# Changes to a minibinder against a beta flower protein

The target was the 4-fold beta flower domain-containing protein from Actinomycetes.

Target sequence: MSSYLFDMSGEVIAFRRSWADPHVFDARGDWIGWFPWDDNNAVDPDGHYLGTVVDDRLVRRNDWYDRPCTAPPPEPDTARPTGRPPTPHNFPNSFAYDDAHLQHLT

Starting binder sequence: MTPEEILARLERIREPIEAAKDAAFAEVERLLAAGEFAEARRVKERYWEPLVRLSKANGKLQVAVFREIYPNQ

The predicted pose of the binder on its target:
Amino acid sequence: MSSYLFDMSGEVIAFRRSWADPHVFDARGDWIGWFPWDDNNAVDPDGHYLGTVVDDRLVRRNDWYDRPCTAPPPEPDTARPTGRPPTPHNFPNSFAYDDAHLQHLT
Amino acid sequence: MTPEEILARLERIREPIEAAKDAAFAEVERLLAAGEFAEARRVKERYWEPLVRLSKANGKLQVAVFREIYPNQ
């Protein structure tokens, strides 16, 4: 069952194939990133910061700092989201977060 | 000292910077909730932002040291 990720406004921008999926896909199902650390921070396939999962959001931390990152895993196949996006949780505005700048959002 | 030991020390240095940054963030949030907007901005600009900059600088050093350990993959 897909785990949907929303932007700060509550619009679906990405998903994981499951809540534990180490990969992130855009709404079209293309691979856009992965989690190289044992936490909620994601990088794109080139190792550049993609965003941070906070609750059900994929957002950018304004206090992000670069970190050592290993080589990416093998690229997964294009994925298809399953089920329907749930209602996003309330997400209070914070000066610490901005919207992720995903190339395929539009 | 080995690159691995240097990397570990950089992480230990980052820990108190992160703790101070998080405390400044919490103080800004407290001030915003109390309606103290001018003071919240002052704490953000004078404490939180510089601590974020220190955290980012530490991260750049960690990446540089990591590349010494794994230069080619």
């Amino acid at each position: 069952m897909s785990s949907y990720l929303f932007d700060m406004s509550g619009e679906v921008i990405a998903f994981r194939r499951s809540w534990a999926d180490p990969h992130v896909f855009d709404a079209r199902g293309d691979w856009i990133g992965w989690f190289p650390w044992d936490d909620n921070n994601a990088v794109d396939p080139d190792g550049h910061y993609l965003g941070t999962v906070v609750d059900d959001r994929l957002v950018r931390r304004n206090d992000w700092y670069d970190r050592p990152c290993t080589a990416p895993p093998p690229e997964p196949d294009t994925a298809r989201p399953t089920g329907r996006p749930p209602t996003p949780h309330n997400f209070p505005n914070s000066f610490a977060y901005d919207d992720a700048h995903l190339q395929h959002l539009t | 000292m080995t690159p691995e030991e240097i990397l570990a020390r950089l992480e230990r240095i980052r820990e108190p910077i992160e703790a101070a940054k998080d405390a400044a963030f919490a103080e800004v949030e407290r001030l915003l909730a109390a309606g103290e907007f001018a003071e919240a901005r002052r704490v953000k600009e004078r404490y939180w932002e510089p601590l974020v900059r220190l955290s980012k600088a530490n991260g750049k050093l960690q990446v540089a040291v990591f590349r010494e350990i794994y230069p080619n993959q």

All complexes described here were modeled, and the binding outcomes were predicted from those models rather than measured.

Trial 1. Changing G to M at position 59, in helix 2 of the binder, was predicted to be strongly deleterious. G59 had only grazed target D66, and the variant could not be placed reliably on the target. Glycine's lack of a side chain may have let the helix approach this loop closely. The starting design remained the template, the best design so far.

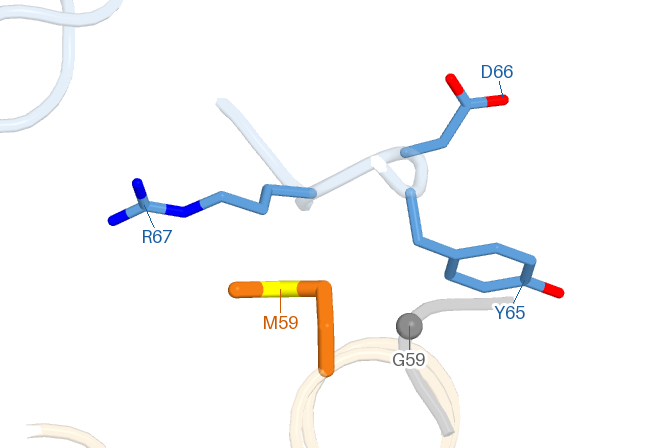
G to M at binder position 59, with the old side chain in gray, the new one in orange, and target Y65, D66 and R67 in blue. Each close-up shows one of several predicted models, with close polar atoms joined by dashes; the description keeps to bonds found in a majority of the models.

Trial 2. F to H at position 25, in helix 1, was predicted to be beneficial. Both rings packed against target F95 and A96. Binder L32 lost its contact with target F95, while binder E29 gained one and hydrogen-bonded to target S94. Binder E18 also formed a salt bridge with target R61. The smaller, more polar ring may have helped E29 settle against the loop. H25 entered the template.

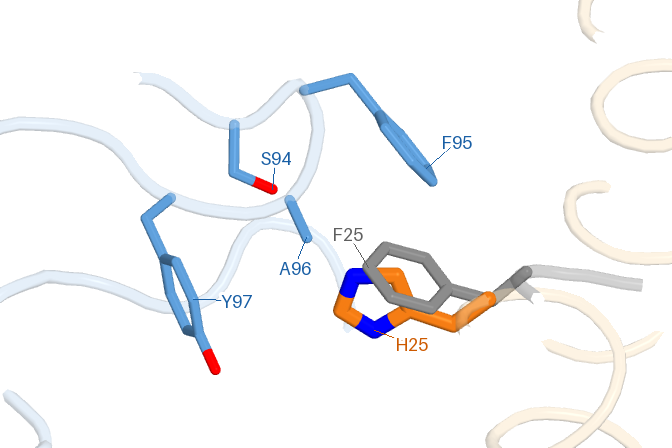
F to H at binder position 25, with target S94, F95, A96 and Y97.

Trial 3. V to N at position 63, in helix 2, was predicted to be deleterious and was discarded. Valine had rested against target D66, R67 and P68, whereas asparagine hydrogen-bonded to the D66 backbone. Other polar contacts appeared, but binder K56 lost its bond to the target W64 backbone. The gains apparently did not make up for the lost packing.

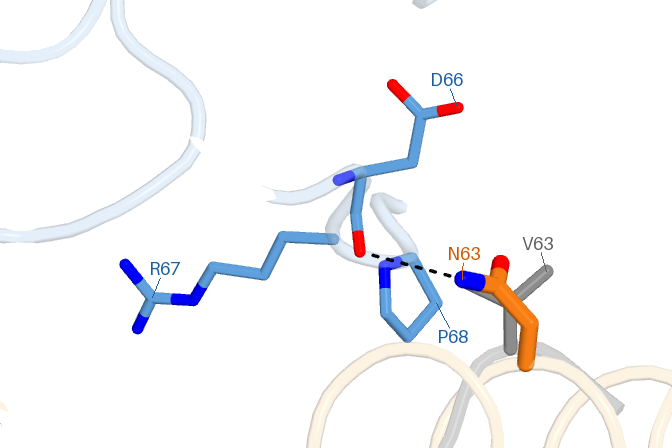
V to N at binder position 63, with target D66, R67 and P68.

Trial 4. Together, L to V at position 7 in helix 1 and V to M at position 52 in helix 2 were predicted to be strongly deleterious. Position 7 still brushed target P68, and position 52 still packed against target D63. Binder R14 came near the likewise positive target R67, but the contacts did not clearly explain so large a loss. Neither change was kept.

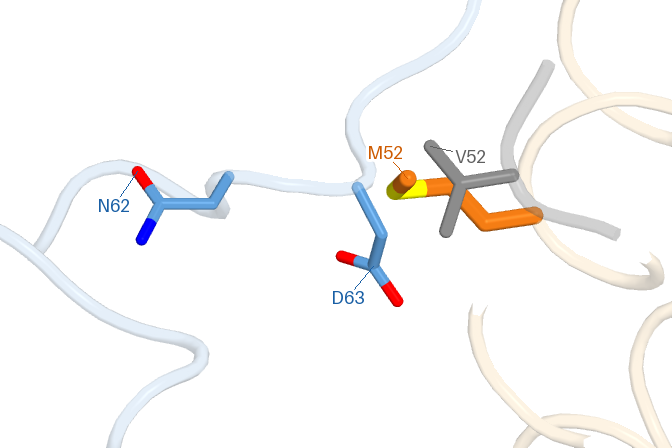
V to M at binder position 52, with target N62 and D63.

Trial 5. The prediction for Q to R at position 62, in helix 2, was neutral. Glutamine had packed against target P68, while arginine only skimmed target Y65 through P68. Some other contacts disappeared, including the salt bridge from binder E18 to target R61, and binder L32 regained target F95. These shifts may have balanced out, and the template kept Q62.

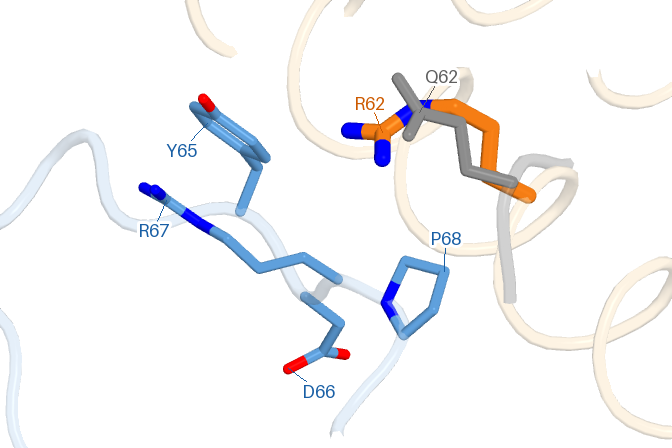
Q to R at binder position 62, with target Y65, D66, R67 and P68.

Trial 6. R to Y at position 14 in helix 1, with K to M at position 44 in helix 2, was predicted to be strongly deleterious. R14 had packed against and hydrogen-bonded to target Y65, and K44 had lain against target F95. No dependable complex emerged, so the cause was unclear, and the template stood.

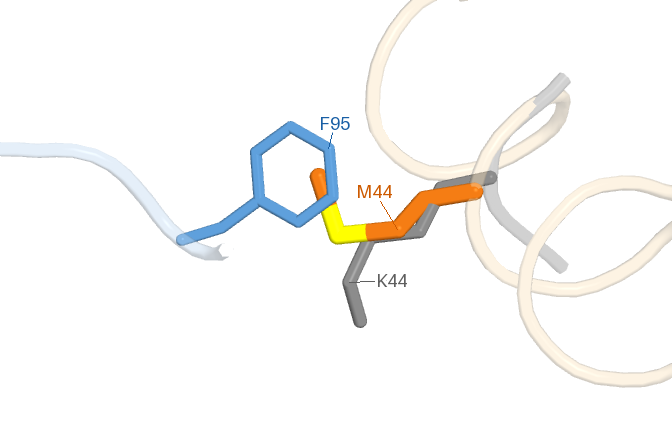
K to M at binder position 44, overlaid on the template's pose beside target F95.

Trial 7. G to E at position 59 was predicted to be strongly deleterious, so glycine stayed. The model found no convincing binding arrangement. Glutamate could have been repelled by nearby target D66, but uncharged methionine had also fared badly, making lack of room the simpler inference.

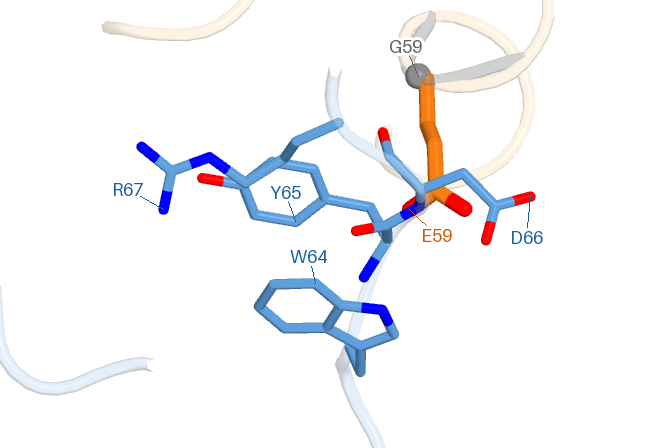
G to E at binder position 59, overlaid on the template's pose beside target W64, Y65, D66 and R67.

Trial 8. Pairing V to M at position 28, in helix 1, with V to Y at position 52 was predicted to be strongly deleterious. The valines had contacted target F95 and D63, respectively, and the variant's placement was uncertain. Either larger side chain could have crowded the interface. Both valines were retained.

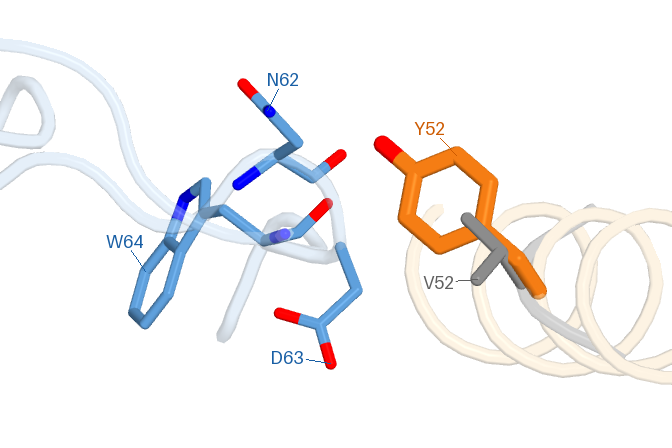
V to Y at binder position 52, overlaid on the template's pose beside target N62, D63 and W64.

Trial 9. E to F at position 18 in helix 1 and K to L at position 56 in helix 2 were jointly predicted to be strongly deleterious. Both original residues had packed against target Y65, with E18 also pairing with target R61 and K56 bonding to the target W64 backbone. Hydrophobic side chains cannot make those polar interactions, perhaps explaining why no reliable complex emerged. The template was unchanged.

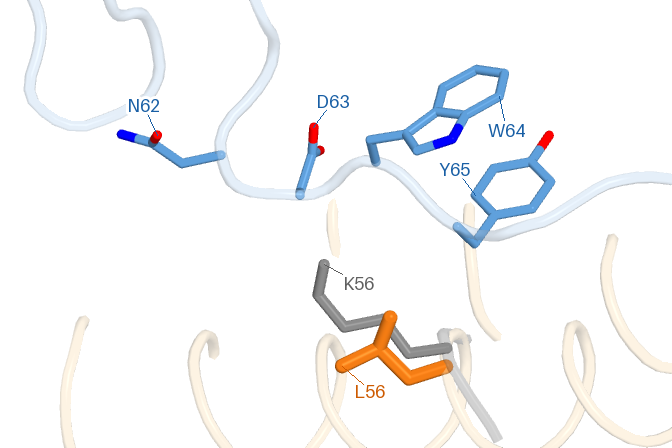
K to L at binder position 56, overlaid on the template's pose beside target N62, D63, W64 and Y65.

Trial 10. Changing W to V at position 48, in helix 2, was predicted to be deleterious. Tryptophan had packed against target F95, but valine made no lasting contact. Binder E18 lost its salt bridge, and binder K56 shifted its hydrogen bond from the target backbone at W64 to that at N62. Valine was probably too short to reach the target, and W48 stayed.

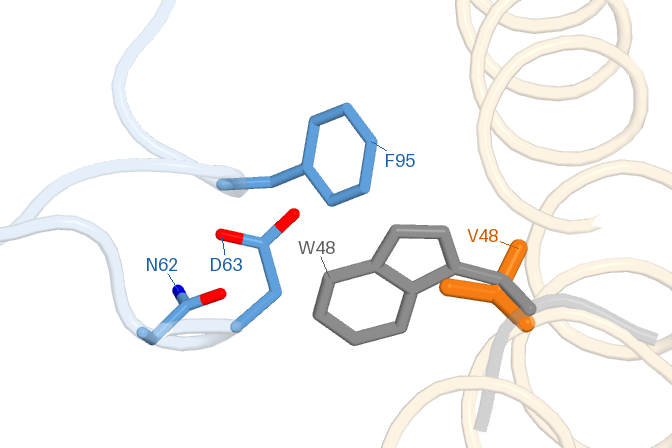
W to V at binder position 48, with target N62, D63 and F95.

Trial 11. K to Q at position 44, combined with V to W at position 63, was predicted to be strongly deleterious. K44 had contacted target F95, V63 had fitted against target D66 through P68, and the variant could not be positioned with confidence. Tryptophan may have been too bulky, although its effect was not isolated. Both changes were dropped.

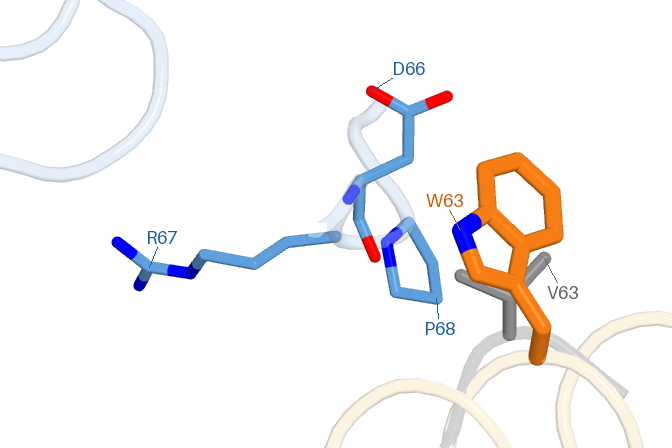
V to W at binder position 63, with target D66, R67 and P68.

Trial 12. Changing K to R at both positions 44 and 56 was predicted to be beneficial. R44 preserved the packing against target F95. R56 kept lysine's contact with target Y65 and its bond to the target W64 backbone, and also bonded to the backbone of target N62, which binder W48 now touched. Arginine's broad guanidinium group suits such bridging of backbone carbonyls, but neither change could be credited alone. Both entered the template.

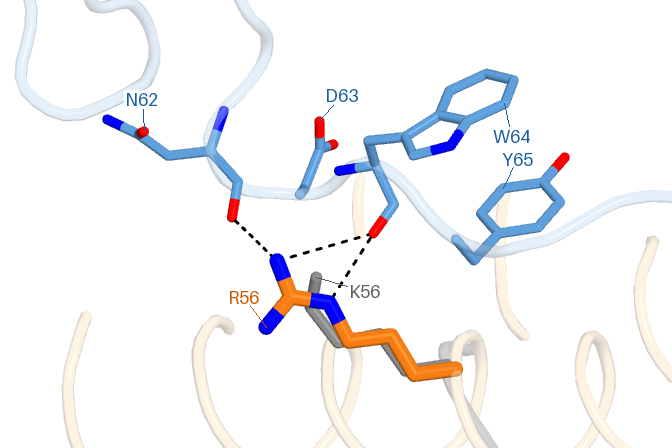
K to R at binder position 56, with target N62, D63, W64 and Y65.

Trial 13. R to Y at position 56, with G to V at position 59, was predicted to be strongly deleterious and was not carried forward. The modeled complex was unreliable. Removing arginine's bonds to the target backbone or filling the space near target D66 could each have been responsible.

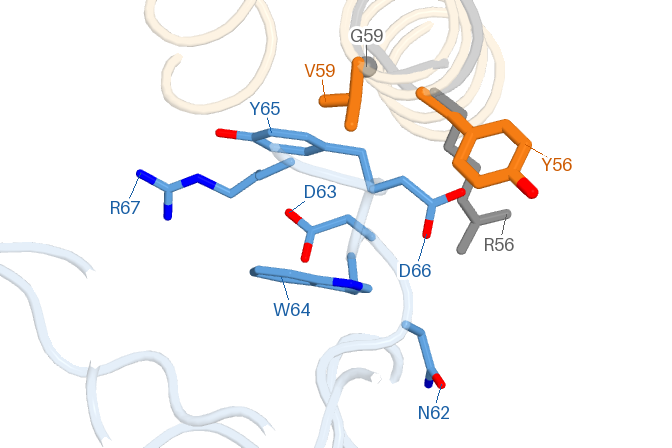
R to Y at binder position 56 and G to V at 59, overlaid on the template's pose beside target N62 through R67.

Trial 14. The reversions H to F at position 25 and R to K at position 56 were together predicted to be deleterious. F25 still packed against target F95 and A96, and K56 kept arginine's backbone bonds. However, binder E29 lost target S94 and F95, and binder W48 lost target N62. This fitted the idea that H25 helped through E29, without separating the changes. The template kept H25 and R56.

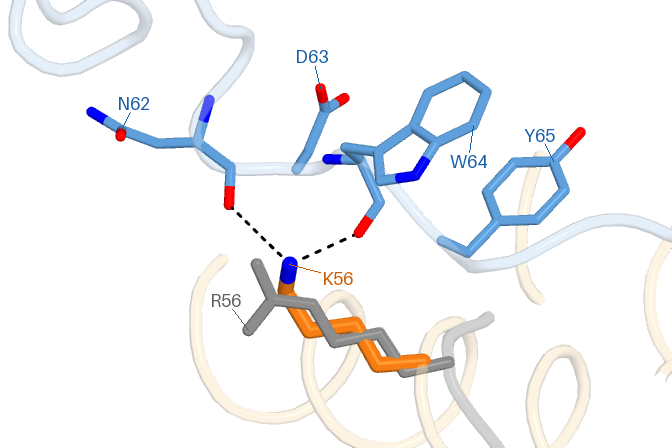
R to K at binder position 56, with target N62, D63, W64 and Y65.

Trial 15. R to A at position 56 was predicted to be strongly deleterious, and no trustworthy placement was found. A methyl side chain cannot hydrogen-bond to target N62 or W64 and probably could not reach target Y65. Made alone, this change suggested that position 56 was an anchor, and R56 stayed.

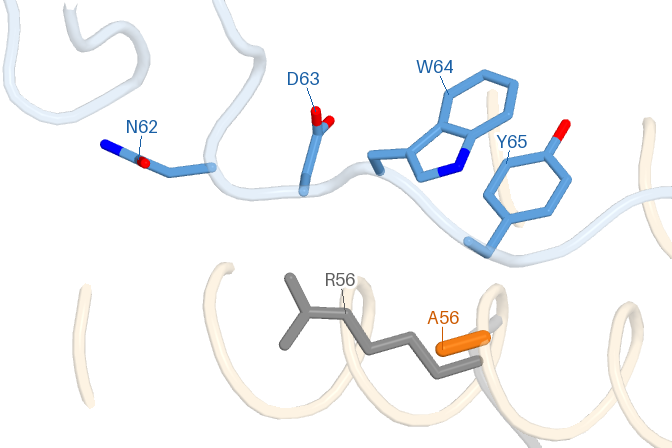
R to A at binder position 56, overlaid on the template's pose beside target N62, D63, W64 and Y65.

Trial 16. R to Q at position 14 was predicted to be beneficial. Arginine had packed against and hydrogen-bonded to target Y65, but sat near the positive target R67. Uncharged glutamine kept only the packing, so relief of repulsion plausibly outweighed the lost bond. Q14 entered the template.

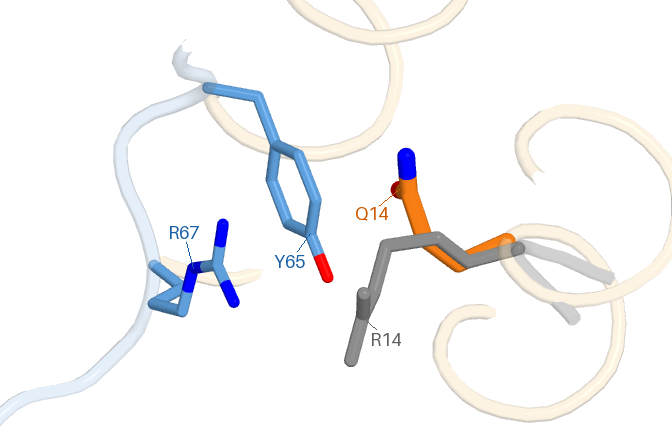
R to Q at binder position 14, with target Y65 and R67.

The best design overall carried Q14, H25, R44 and R56. Its interface was modeled with confidence, and the combined changes were predicted to be strongly beneficial relative to the start.

Final binder sequence: MTPEEILARLERIQEPIEAAKDAAHAEVERLLAAGEFAEARRVRERYWEPLVRLSRANGKLQVAVFREIYPNQ

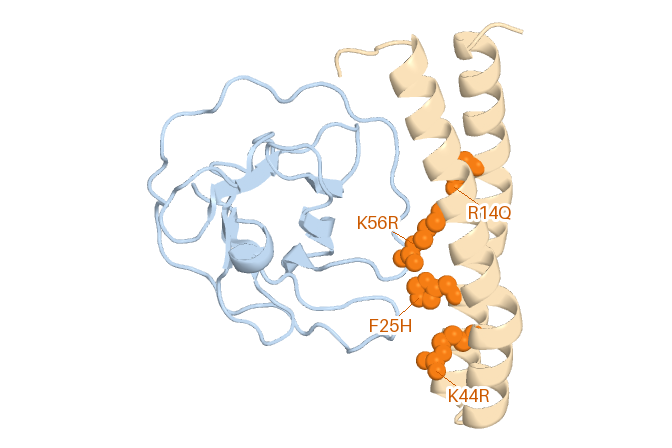
The final complex, with the target in pale blue, the binder in pale orange, and side chains that differ from the start as orange spheres.

The predictions favored a binder whose helices covered the target loops at R61 to C69 and S94 to A96. Around target F95, they favored binder H25, V28, E29, R44 and W48, with histidine preferred to phenylalanine at 25 and a large aromatic ring to valine at 48. Along the other loop, they favored a long, positive hydrogen-bond donor at binder position 56 to reach the target backbone, glycine at 59, compact hydrophobic valine at 63, and uncharged glutamine at 14 near target R67. Binder K21 paired with target D63, and binder F66 packed against target P68 and C69, though neither was varied. Binder position 62 tolerated arginine.

The predictions argued against adding a side chain at binder position 59, sharply shortening 48 or 56, or trading packing for a polar bond at 63. Larger residues at 28, 52 and 63 were also disfavored, but only in paired changes, so their individual costs remained uncertain.